# Fitting a nanobody to a Sphingomonas DUF3168 protein

The surface this nanobody covers consists of one face of a helix, the loop that follows it, a short strand and part of the loop beyond. It belongs to a DUF3168 domain-containing protein from Sphingomonas.

Target sequence: MSFETALQEAVLVALREVPGTNGVFLERPARASVPYLVLAEMLSADWGAKGIAGREVRLSVRVHDAGESWTRTAALQGEVARALEALPRTIGGWSVGTVMLVRARTARGAGGQWVGTVEFRIRAMEA

Starting nanobody: QVQLVESGGGVVQTGDSLMLSCTVSGHISSSNAIGWFRQTPRKQREFVAAIILSSDRTIYGNSVKGRFTVSRDNAKNMVYLRMNSLKPEDTAVYFCAVADLGRGLGKHAEFWDYWGQGTQVTVSS

Co-folded model of the target and the binder:
């Protein structure tokens, strides 16, 4: 199992436990009540030293919401960030050294929707 | 085409423990999760617990966290729900179900693809 596959599973489990959402999905679902989460992007690259396998992953999670106010969307972005910061530091036989929030944004989407984005950088080395 | 059969339900007293089994047959892959839901009359099915087949990672609903444990026996294609410290409010029909992680992990029953027939658990006060 690759680091990326093990990390994706760990992230799905962690995000599934965020209270107040209807679930976490890998693509925007055809039917789901807001609020819900999408693990929108997972981009990986080599990171590390000679003789030691290392990976850097940038991942982004979207909070899909609606209503008159962005406050629930922002609160859920906070819960997402906390869930990601609490990820295990050993995942799939890899030692996770860095878990860093890169960016959080809240934007008005089409049709009265709110979209909150949380982007993280994760760096790990094979143990 | 997946078939799920629950067993182990019954009548117990408050504070007792009970273990449910789900026998899984058909095409199951490491990309699946097996979960437990429960339902009382006139209510929607409530998520109880799930296990991810590739990693044995587990997820619990808030009302059962700390009391229930989901596990599996890979060799026998069985998933278990051990229920400890049972309360009258745990009385329900319990169902096992399958989801495909390629779609993510929805909380509501409509996002789970295959279902068993259910087994009754009754907790007397």
């Amino acid at each position: 199992m690759s680091f990326e596959t093990a990390l994706q599973e760990a992230v799905l489990v962690a995000l599934r436990e965020v209270p107040g959402t209807n679930g976490v999905f890998l693509e925007r679902p055809a039917r789901a009540s807001v609020p819900y989460l999408v693990l929108a992007e997972m981009l990986s690259a080599d990171w590390g030293a000679k003789g030691i396998a290392g990976r850097e992953v940038r991942l982004s999670v979207r909070v899909h919401d609606a209503g008159e106010s962005w406050t629930r969307t922002a609160a859920l972005q906070g819960e997402v960030a906390r869930a990601l910061e609490a990820l295990p530091r050993t995942i799939g036989g890899w030692s996770v050294g860095t878990v860093m929030l890169v960016r959080a944004r809240t934007a008005r989407g089409a049709g009265g929707q709110w979209v909150g984005t949380v982007e993280f950088r994760i760096r790990a080395m094979e143990a | 085409q997946v078939q799920l059969v629950e067993s182990g339900g019954g009548v117990v007293q408050t504070g007792d423990s009970l273990m449910l089994s789900c026998t899984v047959s058909g095409h199951i892959s490491s990309s699946n999760a097996i979960g437990w839901f429960r339902q009382t009359p006139r209510k929607q099915r409530e998520f109880v617990a799930a296990i991810i087949l590739s990693s044995d990672r587990t997820i619990y609903g808030n009302s059962v966290k700390g009391r229930f444990t989901v596990s599996r026996d890979n060799a026998k294609n069985m998933v278990y729900l051990r229920m400890n410290s049972l309360k009258p409010e745990d009385t329900a029909v319990y169902f096992c179900a399958v989801a495909d992680l390629g779609r993510g992990l929805g909380k509501h029953a409509e996002f789970w693809d295959y279902w068993g027939q259910g087994t009754q658990v009754t907790v007397s006060s």

All structures and outcomes here come from computation, and none is measured. Residues are numbered sequentially along each chain, without an antibody numbering scheme.

At the start, the binder's CDR2 lies against target helix residues E9, A10, V13 and R16, while CDR3 reaches from the helix across the loop and strand. Each trial mutates the running best, which is replaced only when a variant ranks better.

## CDR3 along the loop and strand

Binder G102 grazes target L26, while binder K107 rests against target R16, T21 and N22 and hydrogen-bonds to the loop backbone. What do G102Y and K107H do together? The pair ranks worse, with no reliable pose. Histidine may be unable to reproduce lysine's hydrogen bonds, but either mutation could be responsible.

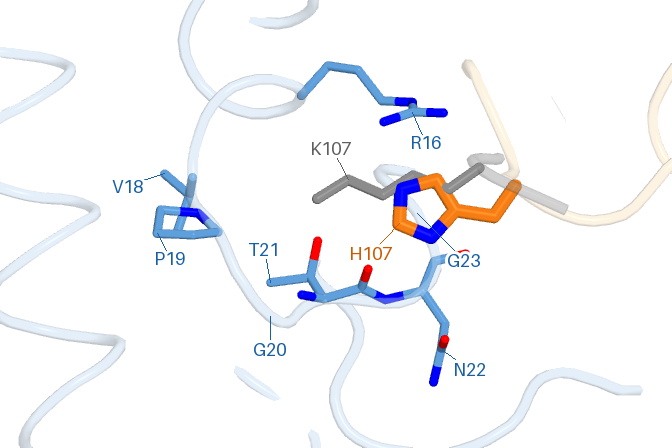
K107H beside target R16 and V18 to G23, with the old side chain gray, the new one orange and target residues blue. Throughout, dashed lines are the polar contacts of just the one model drawn; the text goes by what most predictions agree on, which may be fewer bonds.

What if G102K alone replaces that glycine at the edge of target L26? Predicted binding is improved, and this becomes the running best. The lysine still only brushes L26, although binder I52 gains contact with target E9. The local contacts do not explain the gain.

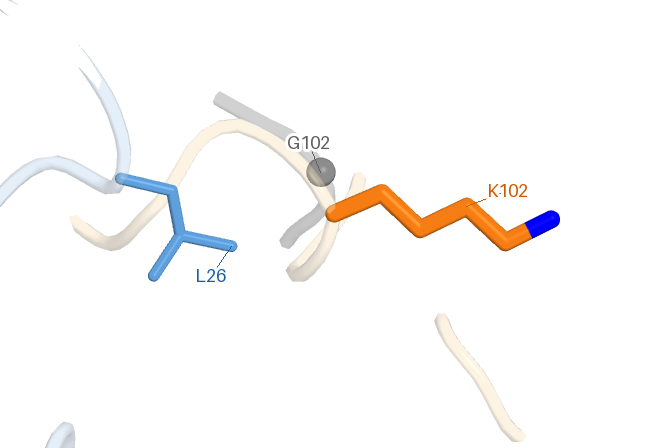
G102K next to target L26.

Binder I59 leans on target V13 and R16, and binder K107 holds the loop. How do I59P and K107R fare? They rank far worse, and the binder cannot be placed with confidence. Proline may distort the CDR2 backbone, or arginine may fit the loop poorly despite keeping the charge.

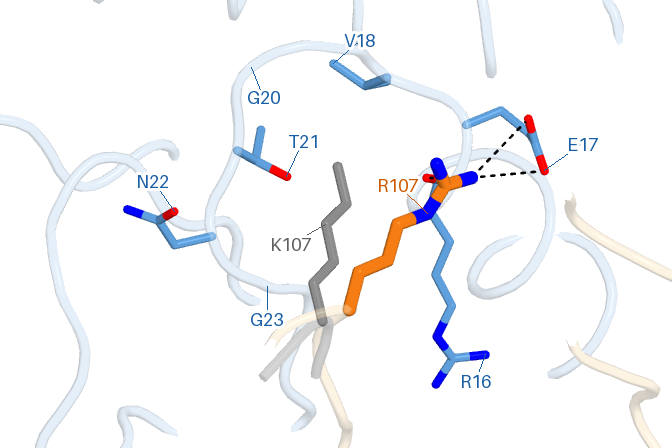
K107R among target R16, V18, T21 and N22.

Binder H108 touches target N22 and hydrogen-bonds to it. What follows from H108Y, which offers a larger ring? Predicted binding is weaker. The pose is uncertain, so crowding near N22 is only a possible reason.

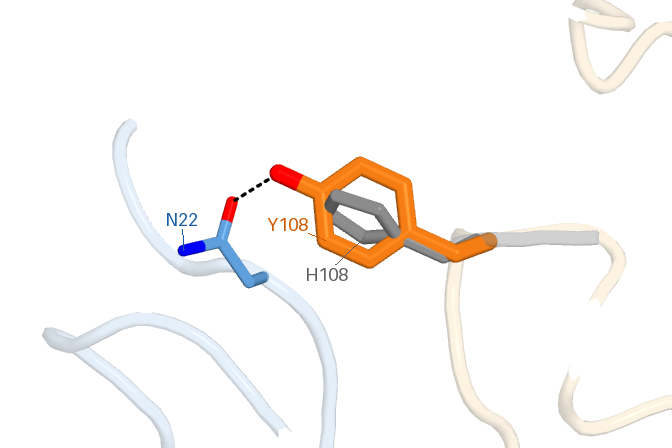
H108Y beside target N22.

## The helix face and the neighboring CDR3 residues

In the running best, binder R57 forms a salt bridge with target E9 and lies over A10 and V13. What does R57L do here? It ranks far better and is carried forward. Leucine packs against all three residues, suggesting that a compact nonpolar side chain is worth more on this patch than the salt bridge. Elsewhere, binder G106 gains a backbone hydrogen bond to target R16, while binder I52 loses contact with target E9, and binder I59 with target R16.

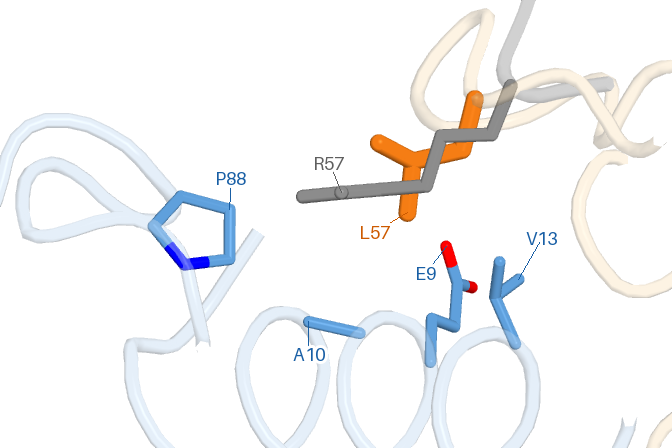
R57L with target E9, A10, V13 and P88.

Binder G104 lightly contacts target L12, V24, F25 and L26. How does the design respond to G104N? Predicted binding is greatly reduced, and no dependable pose emerges. Glycine may be needed for a close approach or for a backbone shape that other residues resist.

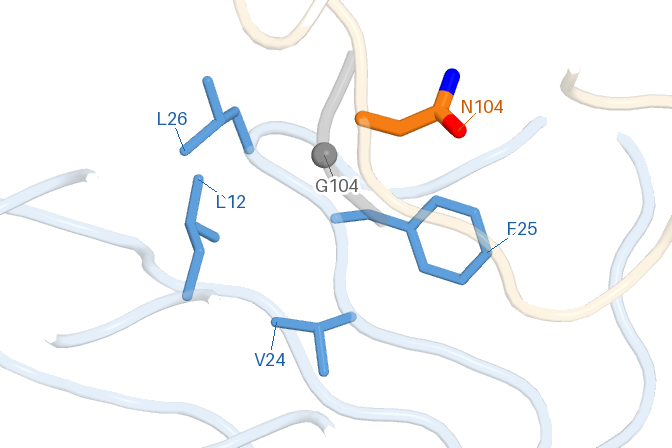
G104N among target L12, V24, F25 and L26.

Binder G106 meets target R16 through its backbone hydrogen bond. What happens when G106I adds a branched side chain? The variant ranks far worse and has no clear placement. Isoleucine plausibly crowds the target or restricts the bend of CDR3.

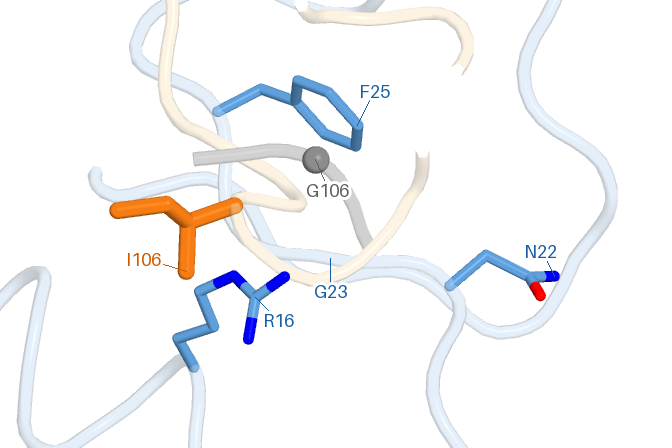
G106I laid onto the earlier design's pose, near target R16, N22, G23 and F25.

Binder I59 now rests on target V13 alone. How does I59R compare? It is predicted to bind much more weakly, with its position unresolved. A likely difficulty is the positive charge brought onto a nonpolar contact close to target R16.

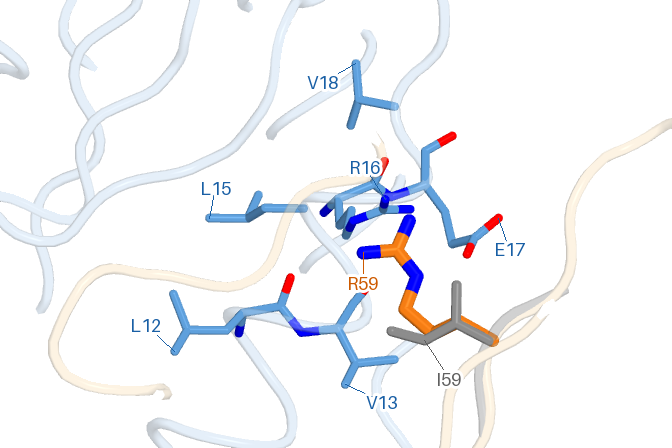
I59R laid onto the earlier design's pose, near target V13, R16 and E17.

What if H108G removes the binder side chain that touches and hydrogen-bonds to target N22? Predicted binding is stronger, and the mutation joins the running best. Glycine makes only faint contact with N22. Taken with the tyrosine result, this suggests that small size or flexibility matters more here than the hydrogen bond.

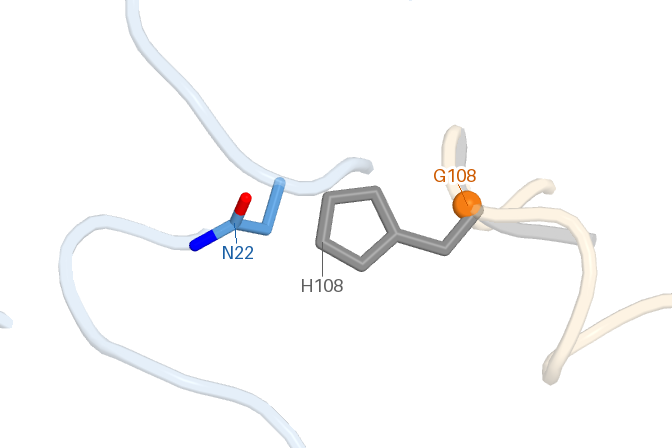
H108G beside target N22.

## Between helix and strand

Binder S55 hydrogen-bonds to target E9, and binder G104 skims target L12 and the strand. What comes of combining S55K and G104A? The design ranks far worse and lacks a trustworthy pose. Losing the serine hydroxyl could hurt, as could even a methyl group at 104, but the trial cannot separate them.

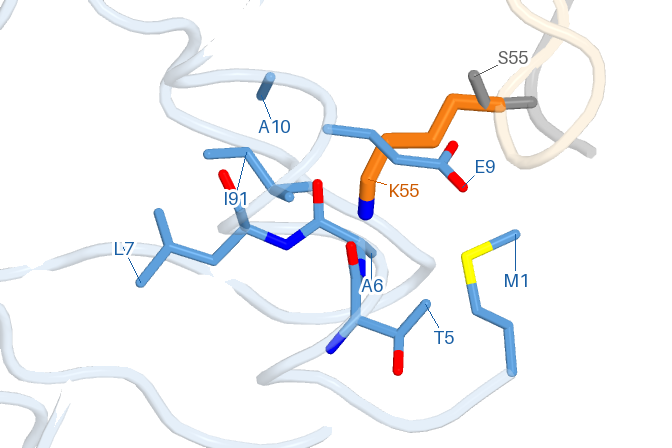
S55K laid onto the earlier design's pose, near target M1, T5, A6 and E9.

Binder L57 covers target E9, A10 and V13, while binder R103 pairs backbone to backbone with target L26. What if L57R and R103L exchange their side chains? Predicted binding is reduced. R57 regains the salt bridge but no longer covers V13, L103 keeps the backbone bond, and binder L101 loses contact with target E9. The earlier result at 57 makes that reversal the likelier cause.

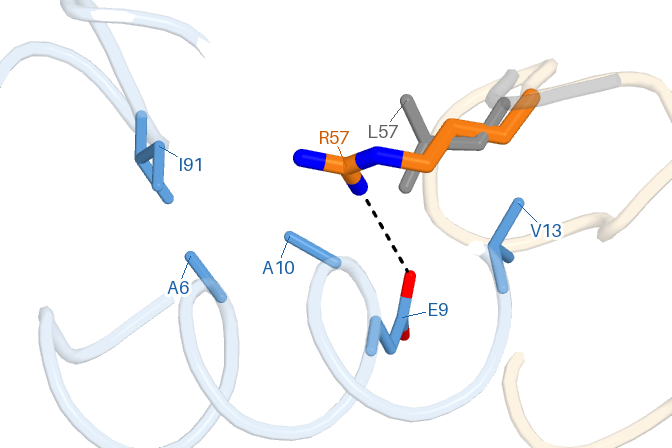
L57R with target A6, E9, A10, V13 and I91.

Binder L105 nestles against target L12, V13 and R16 and bonds to the backbone of V24, while binder F111 lies on target F25, R31 and A32. Where do L105Q and F111G leave the design? It ranks far worse, without a convincing pose. The loss of nonpolar packing is a reasonable explanation, though each mutation's share is unknown.

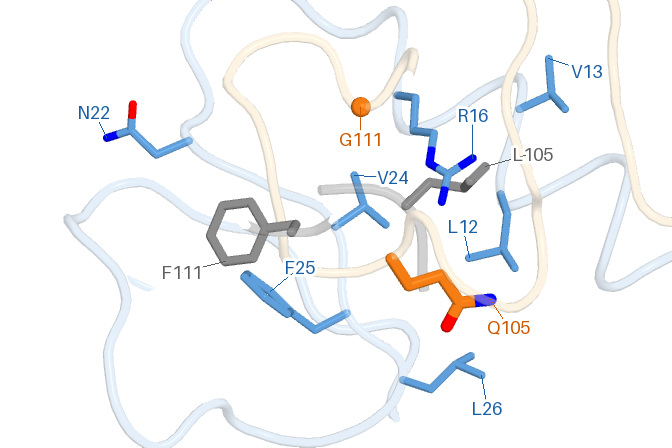
L105Q and F111G with target L12, V13, R16, V24 and F25.

How does an aromatic ring, through L57Y, compare with leucine on target E9, A10 and V13? The variant is predicted to bind more weakly. Tyrosine touches the same three residues, so the difference may lie in its shape or polar hydroxyl.

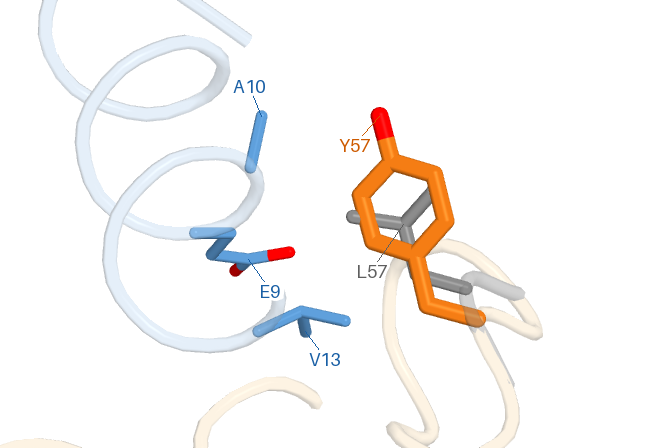
L57Y over target E9, A10 and V13.

## The loop after the helix

Binder K107 lies along target R16, T21 and N22 and hydrogen-bonds to the backbone of all three and of V18. What does the shorter, neutral side chain of K107N do? It ranks worse. Asparagine makes just a hydrogen bond to R16. Binder L105 slips off target L12 and V13, and binder L101 off target E9, while binder E110 and F111 gain contacts with target F25 and V24, respectively. Lysine's reach and amino group appear to seat CDR3 against the loop.

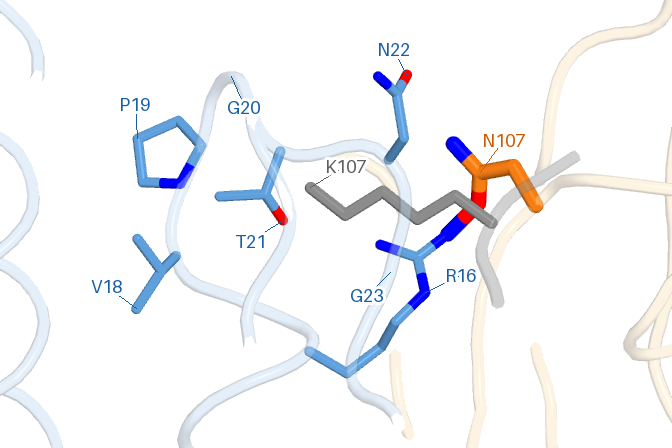
K107N beside target R16 and V18 to G23.

## The start of the helix and the strand edge

What happens when S55P replaces the binder serine that hydrogen-bonds to target E9? Predicted binding is much weaker, and the pose is in doubt. Proline has no hydroxyl to offer E9 and constrains the backbone, either of which could account for this.

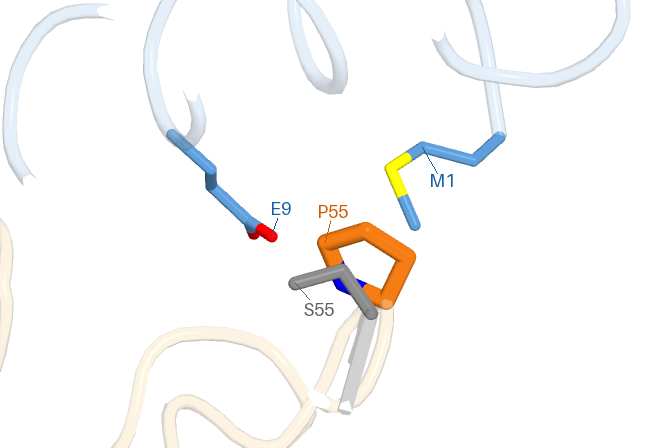
S55P laid onto the earlier design's pose, near target M1 and E9.

How does L57F, a ring without a hydroxyl, fare where leucine covers target E9, A10 and V13? It ranks worse. The same target residues stay in contact. Since both aromatic residues fall behind leucine, size or shape is a likelier reason than the hydroxyl.

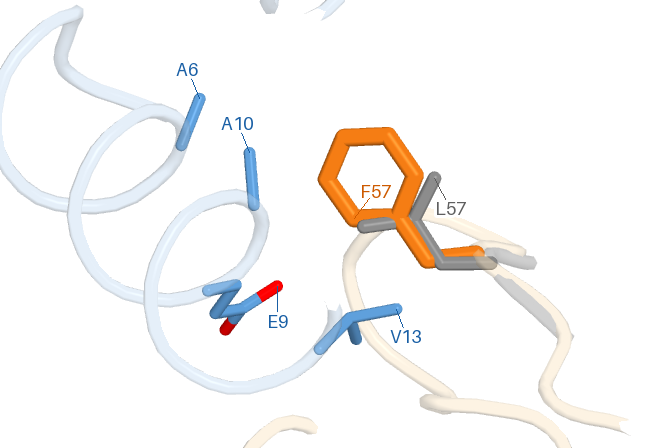
L57F over target A6, E9, A10 and V13.

Binder R103 shares a backbone hydrogen bond with target L26. What is the effect of R103I? Predicted binding is essentially unchanged, and the running best keeps arginine. The bond survives, as it does with leucine, so this position seems to contribute mainly through its backbone.

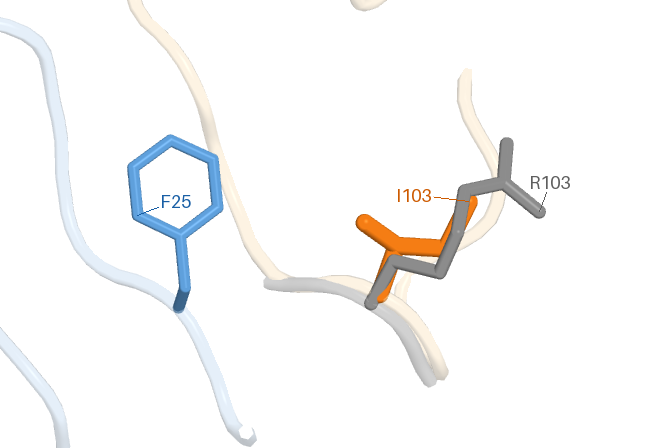
R103I near target F25.

Binder S30, in CDR1, has no lasting contact with the target, while binder S54 hydrogen-bonds to target E9. What do S30V and S54N do together? Predicted binding is improved, and both are kept. V30 still makes no steady contact, whereas N54 retains the hydrogen bond and adds packing against target M1 and E9. That packing may help, but neither mutation is tested alone.

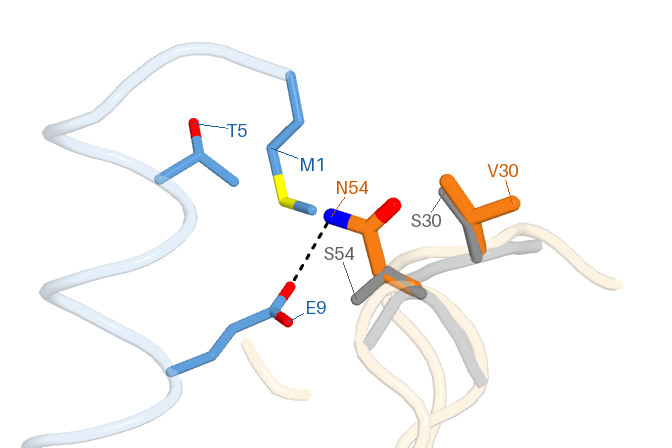
S54N and S30V with target M1, T5 and E9.

## The whole interface

The overall best carries S30V, S54N, R57L, G102K and H108G. It ranks far better than the starting nanobody, and its interface is predicted with confidence.

Final sequence: QVQLVESGGGVVQTGDSLMLSCTVSGHISVSNAIGWFRQTPRKQREFVAAIILNSDLTIYGNSVKGRFTVSRDNAKNMVYLRMNSLKPEDTAVYFCAVADLKRGLGKGAEFWDYWGQGTQVTVSS

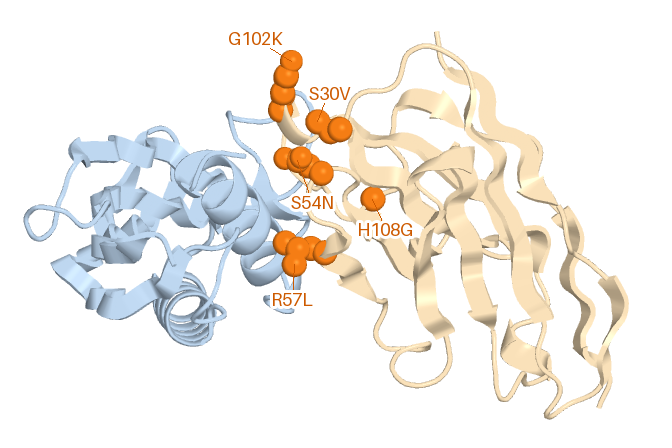
The final complex, with the target pale blue, the binder pale orange and side chains that differ from the start as orange spheres.

On the helix, the predictions favor small hydrogen-bonding side chains at binder 54 and 55, facing target E9, and aliphatic ones at binder 57 and 59, covering target V13. Binder framework residues F47 and K65 meet target R16 and E17, though no trial tests them.

In CDR3, the favored design uses K107 to reach the target loop's backbone, L105 to pack against the helix, and F111 to cover target F25, R31 and A32. The backbones of binder 103 and 105 pair with target L26 and V24. Glycine is preferred at binder 104, 106 and 108, and lysine over glycine at 102.

The predictions argue against arginine or aromatic rings at binder 57, arginine at 59, proline at 55, added bulk at the favored glycines, and replacing K107. They also disfavor removing the nonpolar side chains of binder L105 and F111 together.